# Side-chain substitutions in a nanobody against a colicin D immunity domain protein

The target is a colicin D immunity protein domain-containing protein from a Bacillota bacterium.

Target sequence: MSNREEILNLFRKILSSLLCISMETSDKHLKEKSLKYINEFENEYKSYYNLKKYFISNISEIVDFCNECYEDKDVFDYAEDVEYGLRELVNLSNKKGNN

Starting nanobody: QVQLVETGGGLVQPGGSLKLSCAASGSSLSDYITGWYRQAPGKQRELVATMFSEESIYSEDSVKGRFTISRDNAKNTVYLQMNSLKPEDTAVYYCNAIDLERPRNQYWGQGTQVTVSS

Computed backbone of the complex, before any changes:
Amino acid sequence: MSNREEILNLFRKILSSLLCISMETSDKHLKEKSLKYINEFENEYKSYYNLKKYFISNISEIVDFCNECYEDKDVFDYAEDVEYGLRELVNLSNKKGNN
Amino acid sequence: QVQLVETGGGLVQPGGSLKLSCAASGSSLSDYITGWYRQAPGKQRELVATMFSEESIYSEDSVKGRFTISRDNAKNTVYLQMNSLKPEDTAVYYCNAIDLERPRNQYWGQGTQVTVSS
């Protein structure tokens, strides 16, 4: 299985967890931010390069969002799943050697 | 858990060079994703360059070939070498460290001003 296919599967898992956050939180701020990230990822999915670039450019903001979610017990586990997915994306991006 | 202090900013003419430093204390940067971000007046903070490992480095297209991120693990310091500076590079530059193994896992420095002007 190619690194590309594994990375795309991790993006799908991250999107699934973001959707769960948007559906389960009663915090309007968290819901709106989660939906924002979902929309932005879906706009970039047409190109593996664009999707990877989006992830790299936004990793800090998504981590901040996850840290906000940890205060909401209804979505804490989903936020952990998002961060786990980000970690695995970084690990897979490092596996194939150089750029 | 990690504290970051940026230095090296200043005023420089177009075409000039600067080297920014980000010294870390509290934890080894080798365990972190490190990066440089910048924020120009009236704009959102944007990624400039990030280092996932010594062998996995990313730079934004607007600075590719001009800016180089590097790290000295013995000094626990990450650098941004900035060459061929343009007025558009004027911004506050921030150092960032992320540890995806833990909650509350992101740290920022206070920033250093870079001004590129005649």

The site is a helical surface. Its nonpolar residues include I56, V63, L86 and V90, with polar and charged ones such as K53, S60, N67, E83, R87 and N94 around them. The nanobody meets it with all three CDR loops and part of its framework. Numbering runs sequentially along each chain and follows no antibody scheme.

Nothing here is measured in a lab: structures and outcomes alike are computed. Each round makes one substitution in the nanobody and compares the variant with the parent, the best design so far.

## Round 1: I98L

With I98L in CDR3, predicted binding drops. The parent's I98 rests against target S60 and V63, whereas the leucine variant cannot be placed reliably on the target. Leucine is just as large but branches farther from the backbone, so shape may matter here. The starting design remains the parent.

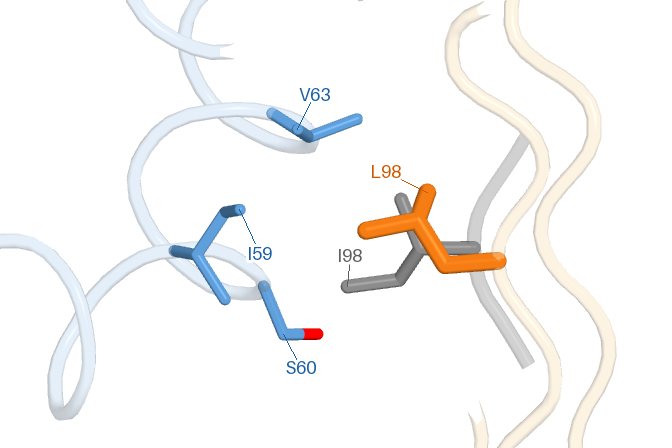
Close-up of I98L near target I59, S60 and V63, with the old side chain gray, the new one orange and target residues blue. Only one of the repeated predictions is pictured each time, with dashes for its possible hydrogen bonds; the text goes by what most predictions agree on, which may be fewer bonds.

## Round 2: S56K

If S56K, in CDR2, is tested, it is expected to come out behind the parent. The serine touches target N94 and hydrogen-bonds to it. With lysine, no dependable binding geometry emerges, perhaps because a long, charged chain cannot reproduce that short-range bond.

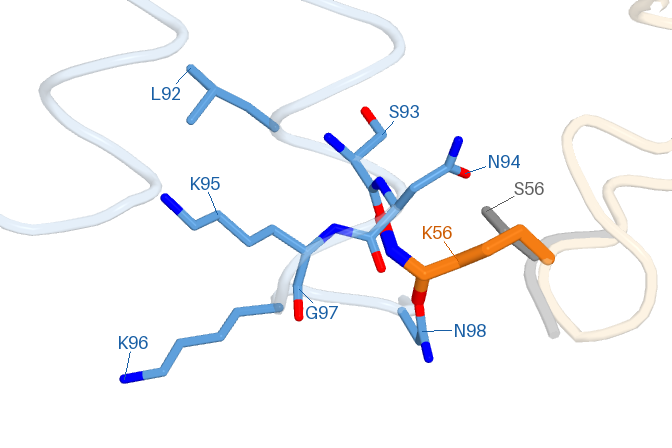
Close-up of S56K near target S93, N94, K95 and K96.

## Round 3: S56R

S56R is flagged as a possible loss of affinity. Arginine has plenty of hydrogen-bond donors, but they sit much farther out than the serine hydroxyl that meets target N94. The modelled complex is uncertain, and serine stays.

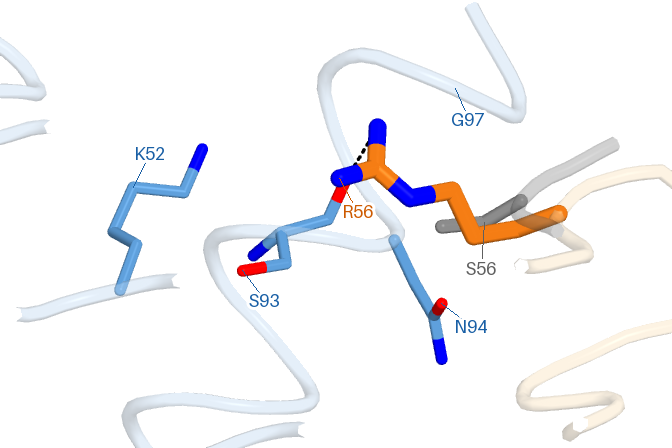
Close-up of S56R near target K52, S93, N94 and G97.

## Round 4: S56H

Modelled with the target, the S56H variant seems a weaker binder, and it too lacks a trustworthy pose. Histidine is shorter than lysine or arginine and mostly neutral, so charge is unlikely to be the whole story. All three are larger than serine, which suggests that the spot beside target N94 suits a small side chain.

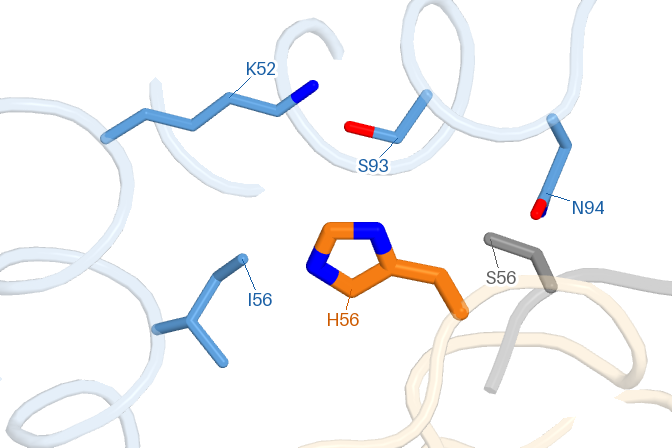
Close-up of S56H near target K52, I56, S93 and N94.

## Round 5: F52Q

Computed against the parent, F52Q in CDR2 is negative for binding. The phenylalanine ring lies on target I56 and V90, and the glutamine variant finds no convincing placement. A flexible amide is probably poor cover for these nonpolar residues. The parent is still the starting design.

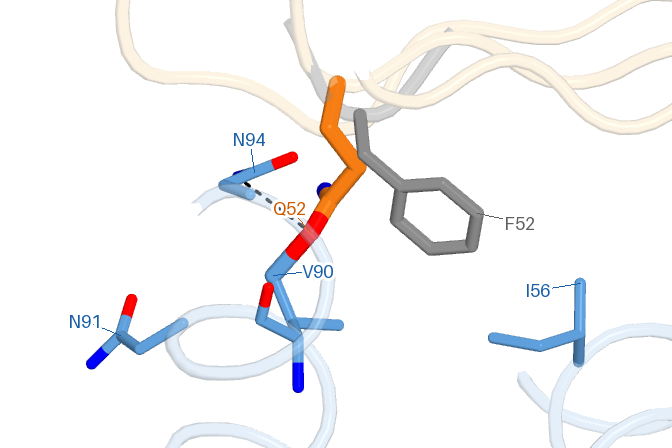
Close-up of F52Q near target I56, V90, N91 and N94.

## Round 6: R104S

With R104S in CDR3, predicted binding rises. The arginine forms a salt bridge with target E71 and a backbone hydrogen bond to target N67, while serine only grazes N67. Elsewhere, nanobody L100 gains contact with target V90, and nanobody E101 loses its packing and salt bridge with target R87.

These contacts do not readily explain the gain, though a smaller residue may let the loop settle differently. R104S is carried forward.

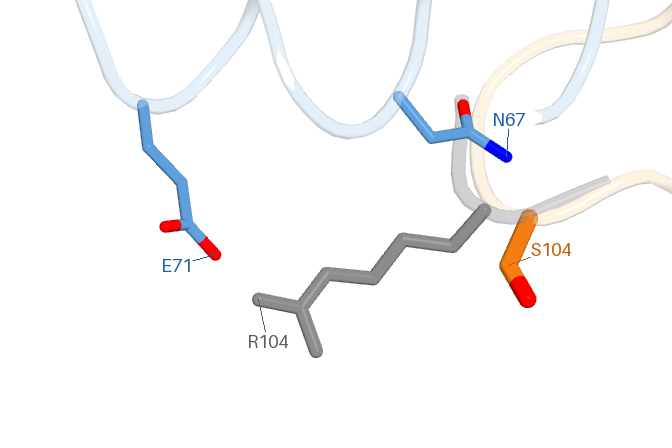
Close-up of R104S near target N67 and E71.

## Round 7: E101N

E101N, also in CDR3, is expected to come out level with the parent. The glutamate now only brushes target R87, and asparagine is similarly loose against target E83 and R87. With so little contact, removing the charge appears to cost little. The parent keeps E101.

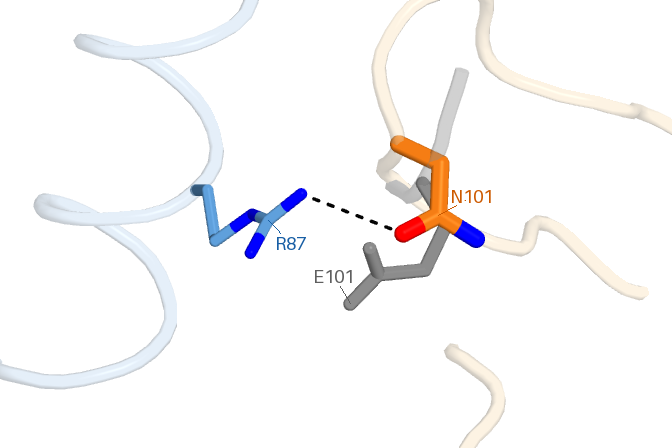
Close-up of E101N near target R87.

## Round 8: I33T

I33T in CDR1 is flagged for a large predicted loss of affinity. The isoleucine sits against target V90, and with threonine the complex is no longer modelled with confidence. Threonine keeps the branching but is shorter and carries a hydroxyl, likely a poor match for this greasy spot.

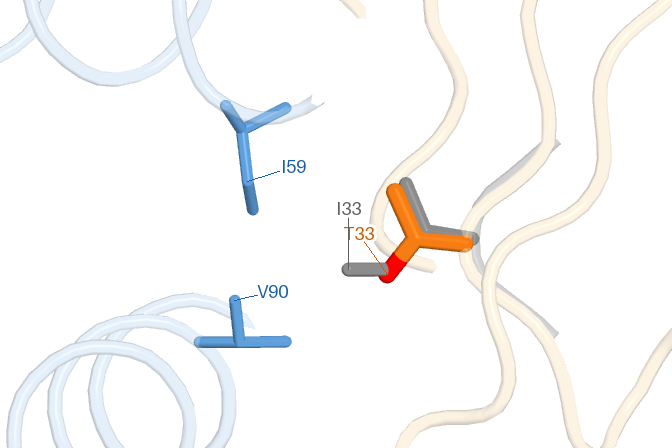
Close-up of I33T, laid onto the parent's pose, near target I59 and V90.

## Round 9: L100E

The modelled L100E variant looks like a much weaker binder. In the parent, this CDR3 leucine lies against target L86, R87 and V90, with a backbone hydrogen bond to R87. Glutamate could in principle pair with that arginine, yet it yields no reliable pose. Losing leucine's fit and bringing a charge to nonpolar surface probably outweigh any such attraction.

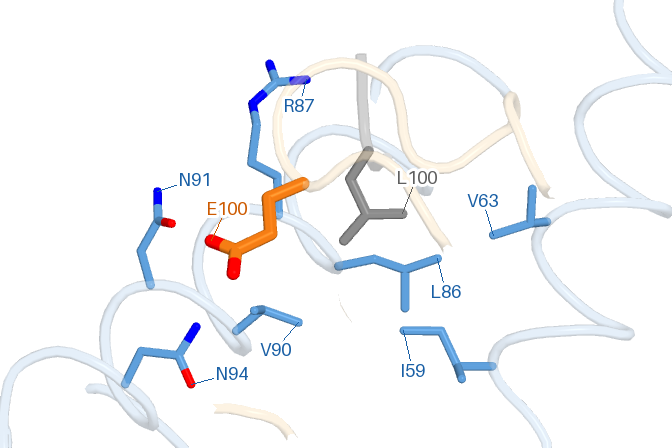
Close-up of L100E, laid onto the parent's pose, near target I59, L86, R87 and V90.

## Round 10: R102P

Computed against the parent, R102P in CDR3 is strongly positive for binding. Arginine barely reaches target E80 and E83, despite their opposite charge. Proline settles against target E83 and Y84, and nanobody E101 regains its salt bridge with target R87.

Proline restricts the backbone, so next to nanobody P103 it may hold the loop in a shape that fits the site. The new parent carries R104S and R102P.

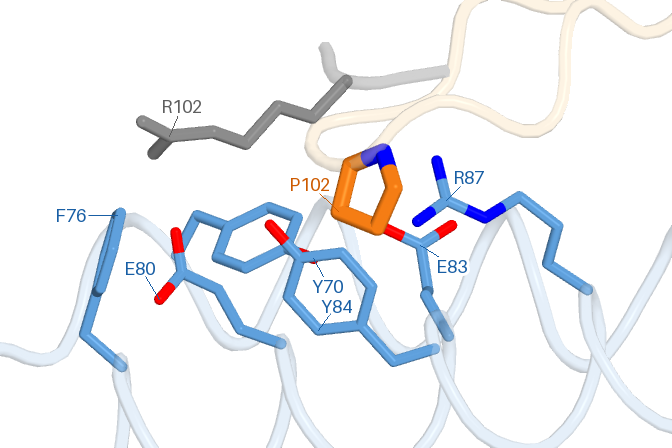
Close-up of R102P near target Y70, F76, E80, E83, Y84 and R87.

## Round 11: T50P

With T50P in CDR2, predicted binding holds steady. Threonine skims target I56, while proline packs against it, and nanobody F52 adds a backbone hydrogen bond to target N94. Extra contacts evidently need not bring a predicted benefit. The parent keeps T50.

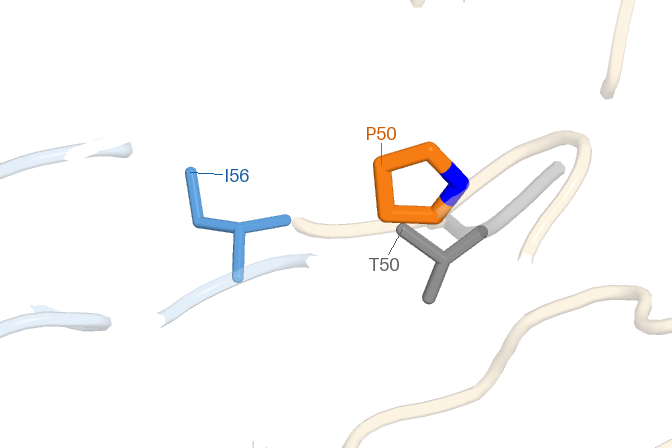
Close-up of T50P near target I56.

## Round 12: I33L

If I33L is tested, it is expected to come out ahead of the parent. Isoleucine contacts target V90, whereas leucine spans both V90 and I59. Nanobody F52 also gains contact with target S93 and N94, although nanobody L100 loses target L86.

Taken with the threonine result, this suggests that position 33 needs a nonpolar side chain with enough reach. I33L joins the parent.

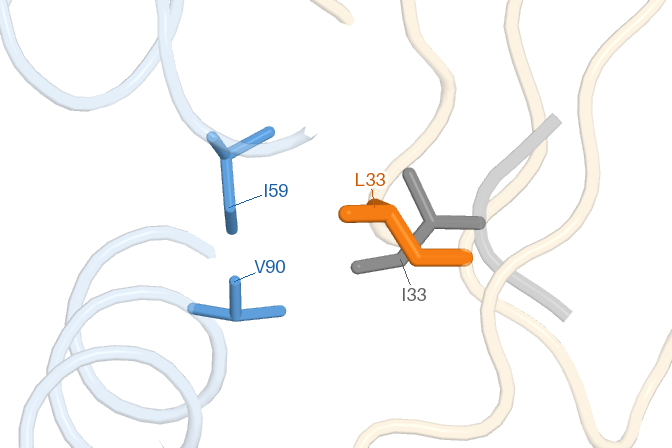
Close-up of I33L near target I59 and V90.

## Round 13: L100I

L100I is flagged for a steep predicted fall in affinity. Isoleucine keeps the leucine's contacts with target I59, R87 and V90, and even adds L86. The losses lie elsewhere: nanobody L33 leaves target V90, F52 leaves target N94, and nanobody S53 loses its hydrogen bond to N94. Branching next to the backbone may shift how the neighbouring loops sit. Leucine stays.

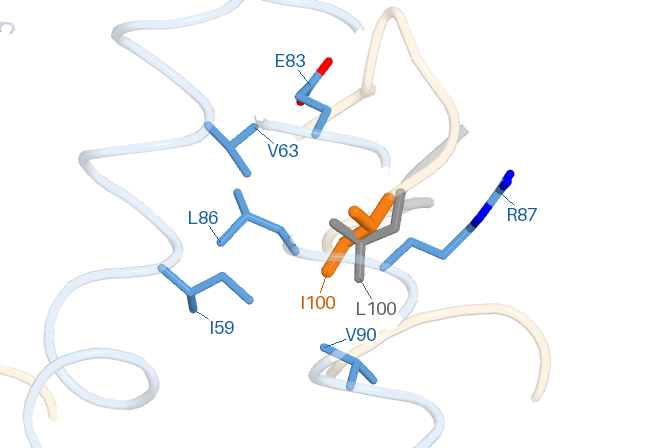
Close-up of L100I near target I59, L86, R87 and V90.

## Round 14: L100S

The modelled L100S variant appears to bind more weakly. Serine gives up the leucine's packing and only grazes target R87. Nanobody F52 moves from target I56, V90 and S93 to R87 and N91, and nanobody D31 gains a backbone hydrogen bond to R87.

The setback is milder than with isoleucine, so hydrophobicity alone cannot explain this position. Leucine's particular shape seems to keep the surrounding interface in register, and the parent retains it.

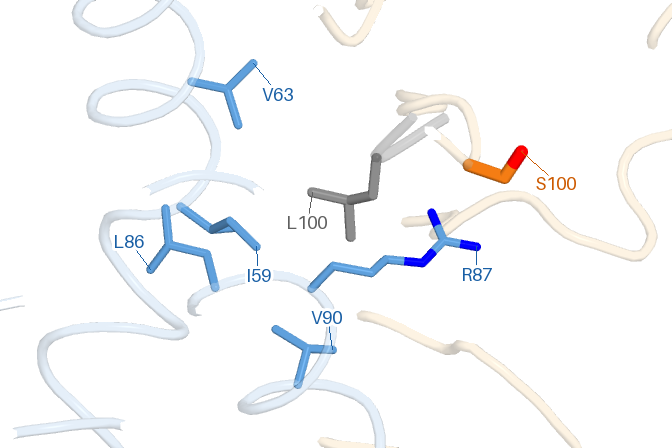
Close-up of L100S near target I59, L86, R87 and V90.

## Round 15: P103Y

Computed against the parent, P103Y in CDR3 is strongly negative for binding. Both residues rest on target Y70, but in the variant nanobody L33 loses target V90, and F52 loses target I56 and S93. Added bulk or the loss of proline's rigidity may disturb contacts well beyond this residue. P103 stays.

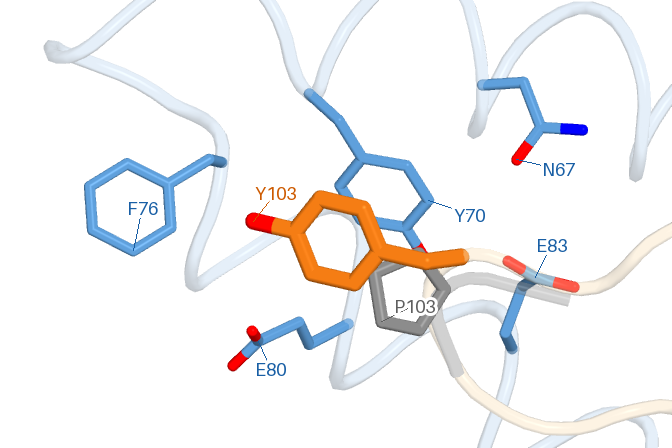
Close-up of P103Y near target N67, Y70, F76, E80 and E83.

## Round 16: S104Y

With S104Y, predicted binding drops sharply. In the current parent, the serine's backbone hydrogen-bonds to target N67 and E83, and its hydroxyl also bonds to E83. The tyrosine variant has no credible pose. Since serine also outperforms arginine, this position seems to favor a small residue that lets the backbone come close.

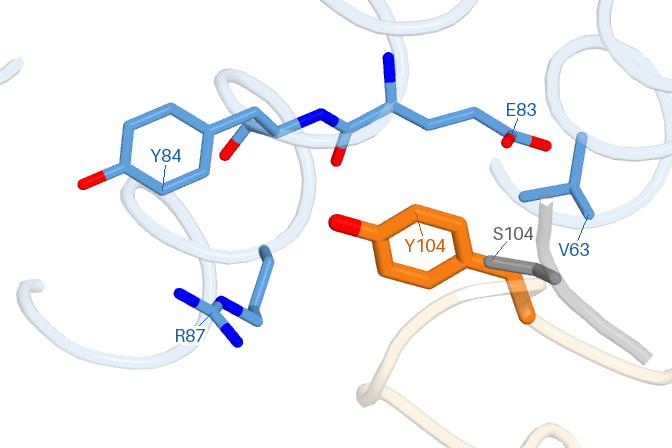
Close-up of S104Y near target V63, E83, Y84 and R87.

## The resulting design

The best design carries I33L, R102P and R104S. It is predicted to bind far better than the starting nanobody, and its interface is modelled with confidence.

Final nanobody: QVQLVETGGGLVQPGGSLKLSCAASGSSLSDYLTGWYRQAPGKQRELVATMFSEESIYSEDSVKGRFTISRDNAKNTVYLQMNSLKPEDTAVYYCNAIDLEPPSNQYWGQGTQVTVSS

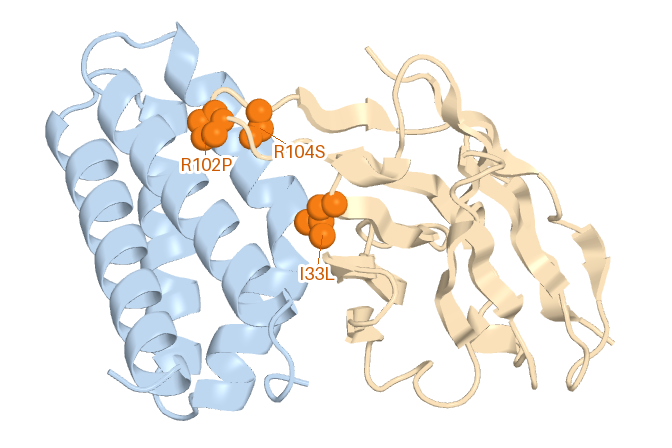
The whole final complex, with the target pale blue, the nanobody pale orange and the side chains that differ from the start as orange spheres.

## What this target wants from a binder

The predictions favor closely fitted nonpolar side chains over target I56, I59, V63 and V90. In the nanobody, that means leucine at 33 and 100, phenylalanine at 52 and isoleucine at 98. Polar replacements fare poorly at 33, 52 and 100. Even swapping leucine and isoleucine matters, in a direction that depends on the position.

Along CDR3, they favor compact residues: proline at 102 against target E80, E83 and Y84, proline at 103 against target Y70, and serine at 104 bonding to target N67 and E83. In CDR2, a small polar residue at 56 suits target S93 and N94. Positions 50 and 101 tolerate the one substitution tried at each.

Other modelled contacts go untested. Nanobody D61 pairs with target K53, Y58 lies on target K53 and I56, and E60 bonds to target S57. Nanobody Y37, Q106 and W108 surround target S60.

The predictions argue against bulky side chains at 56, 103 and 104, and against choosing a charged residue merely because an opposite charge lies nearby. They favor substitutions that fit locally while preserving the nonpolar packing around target V90.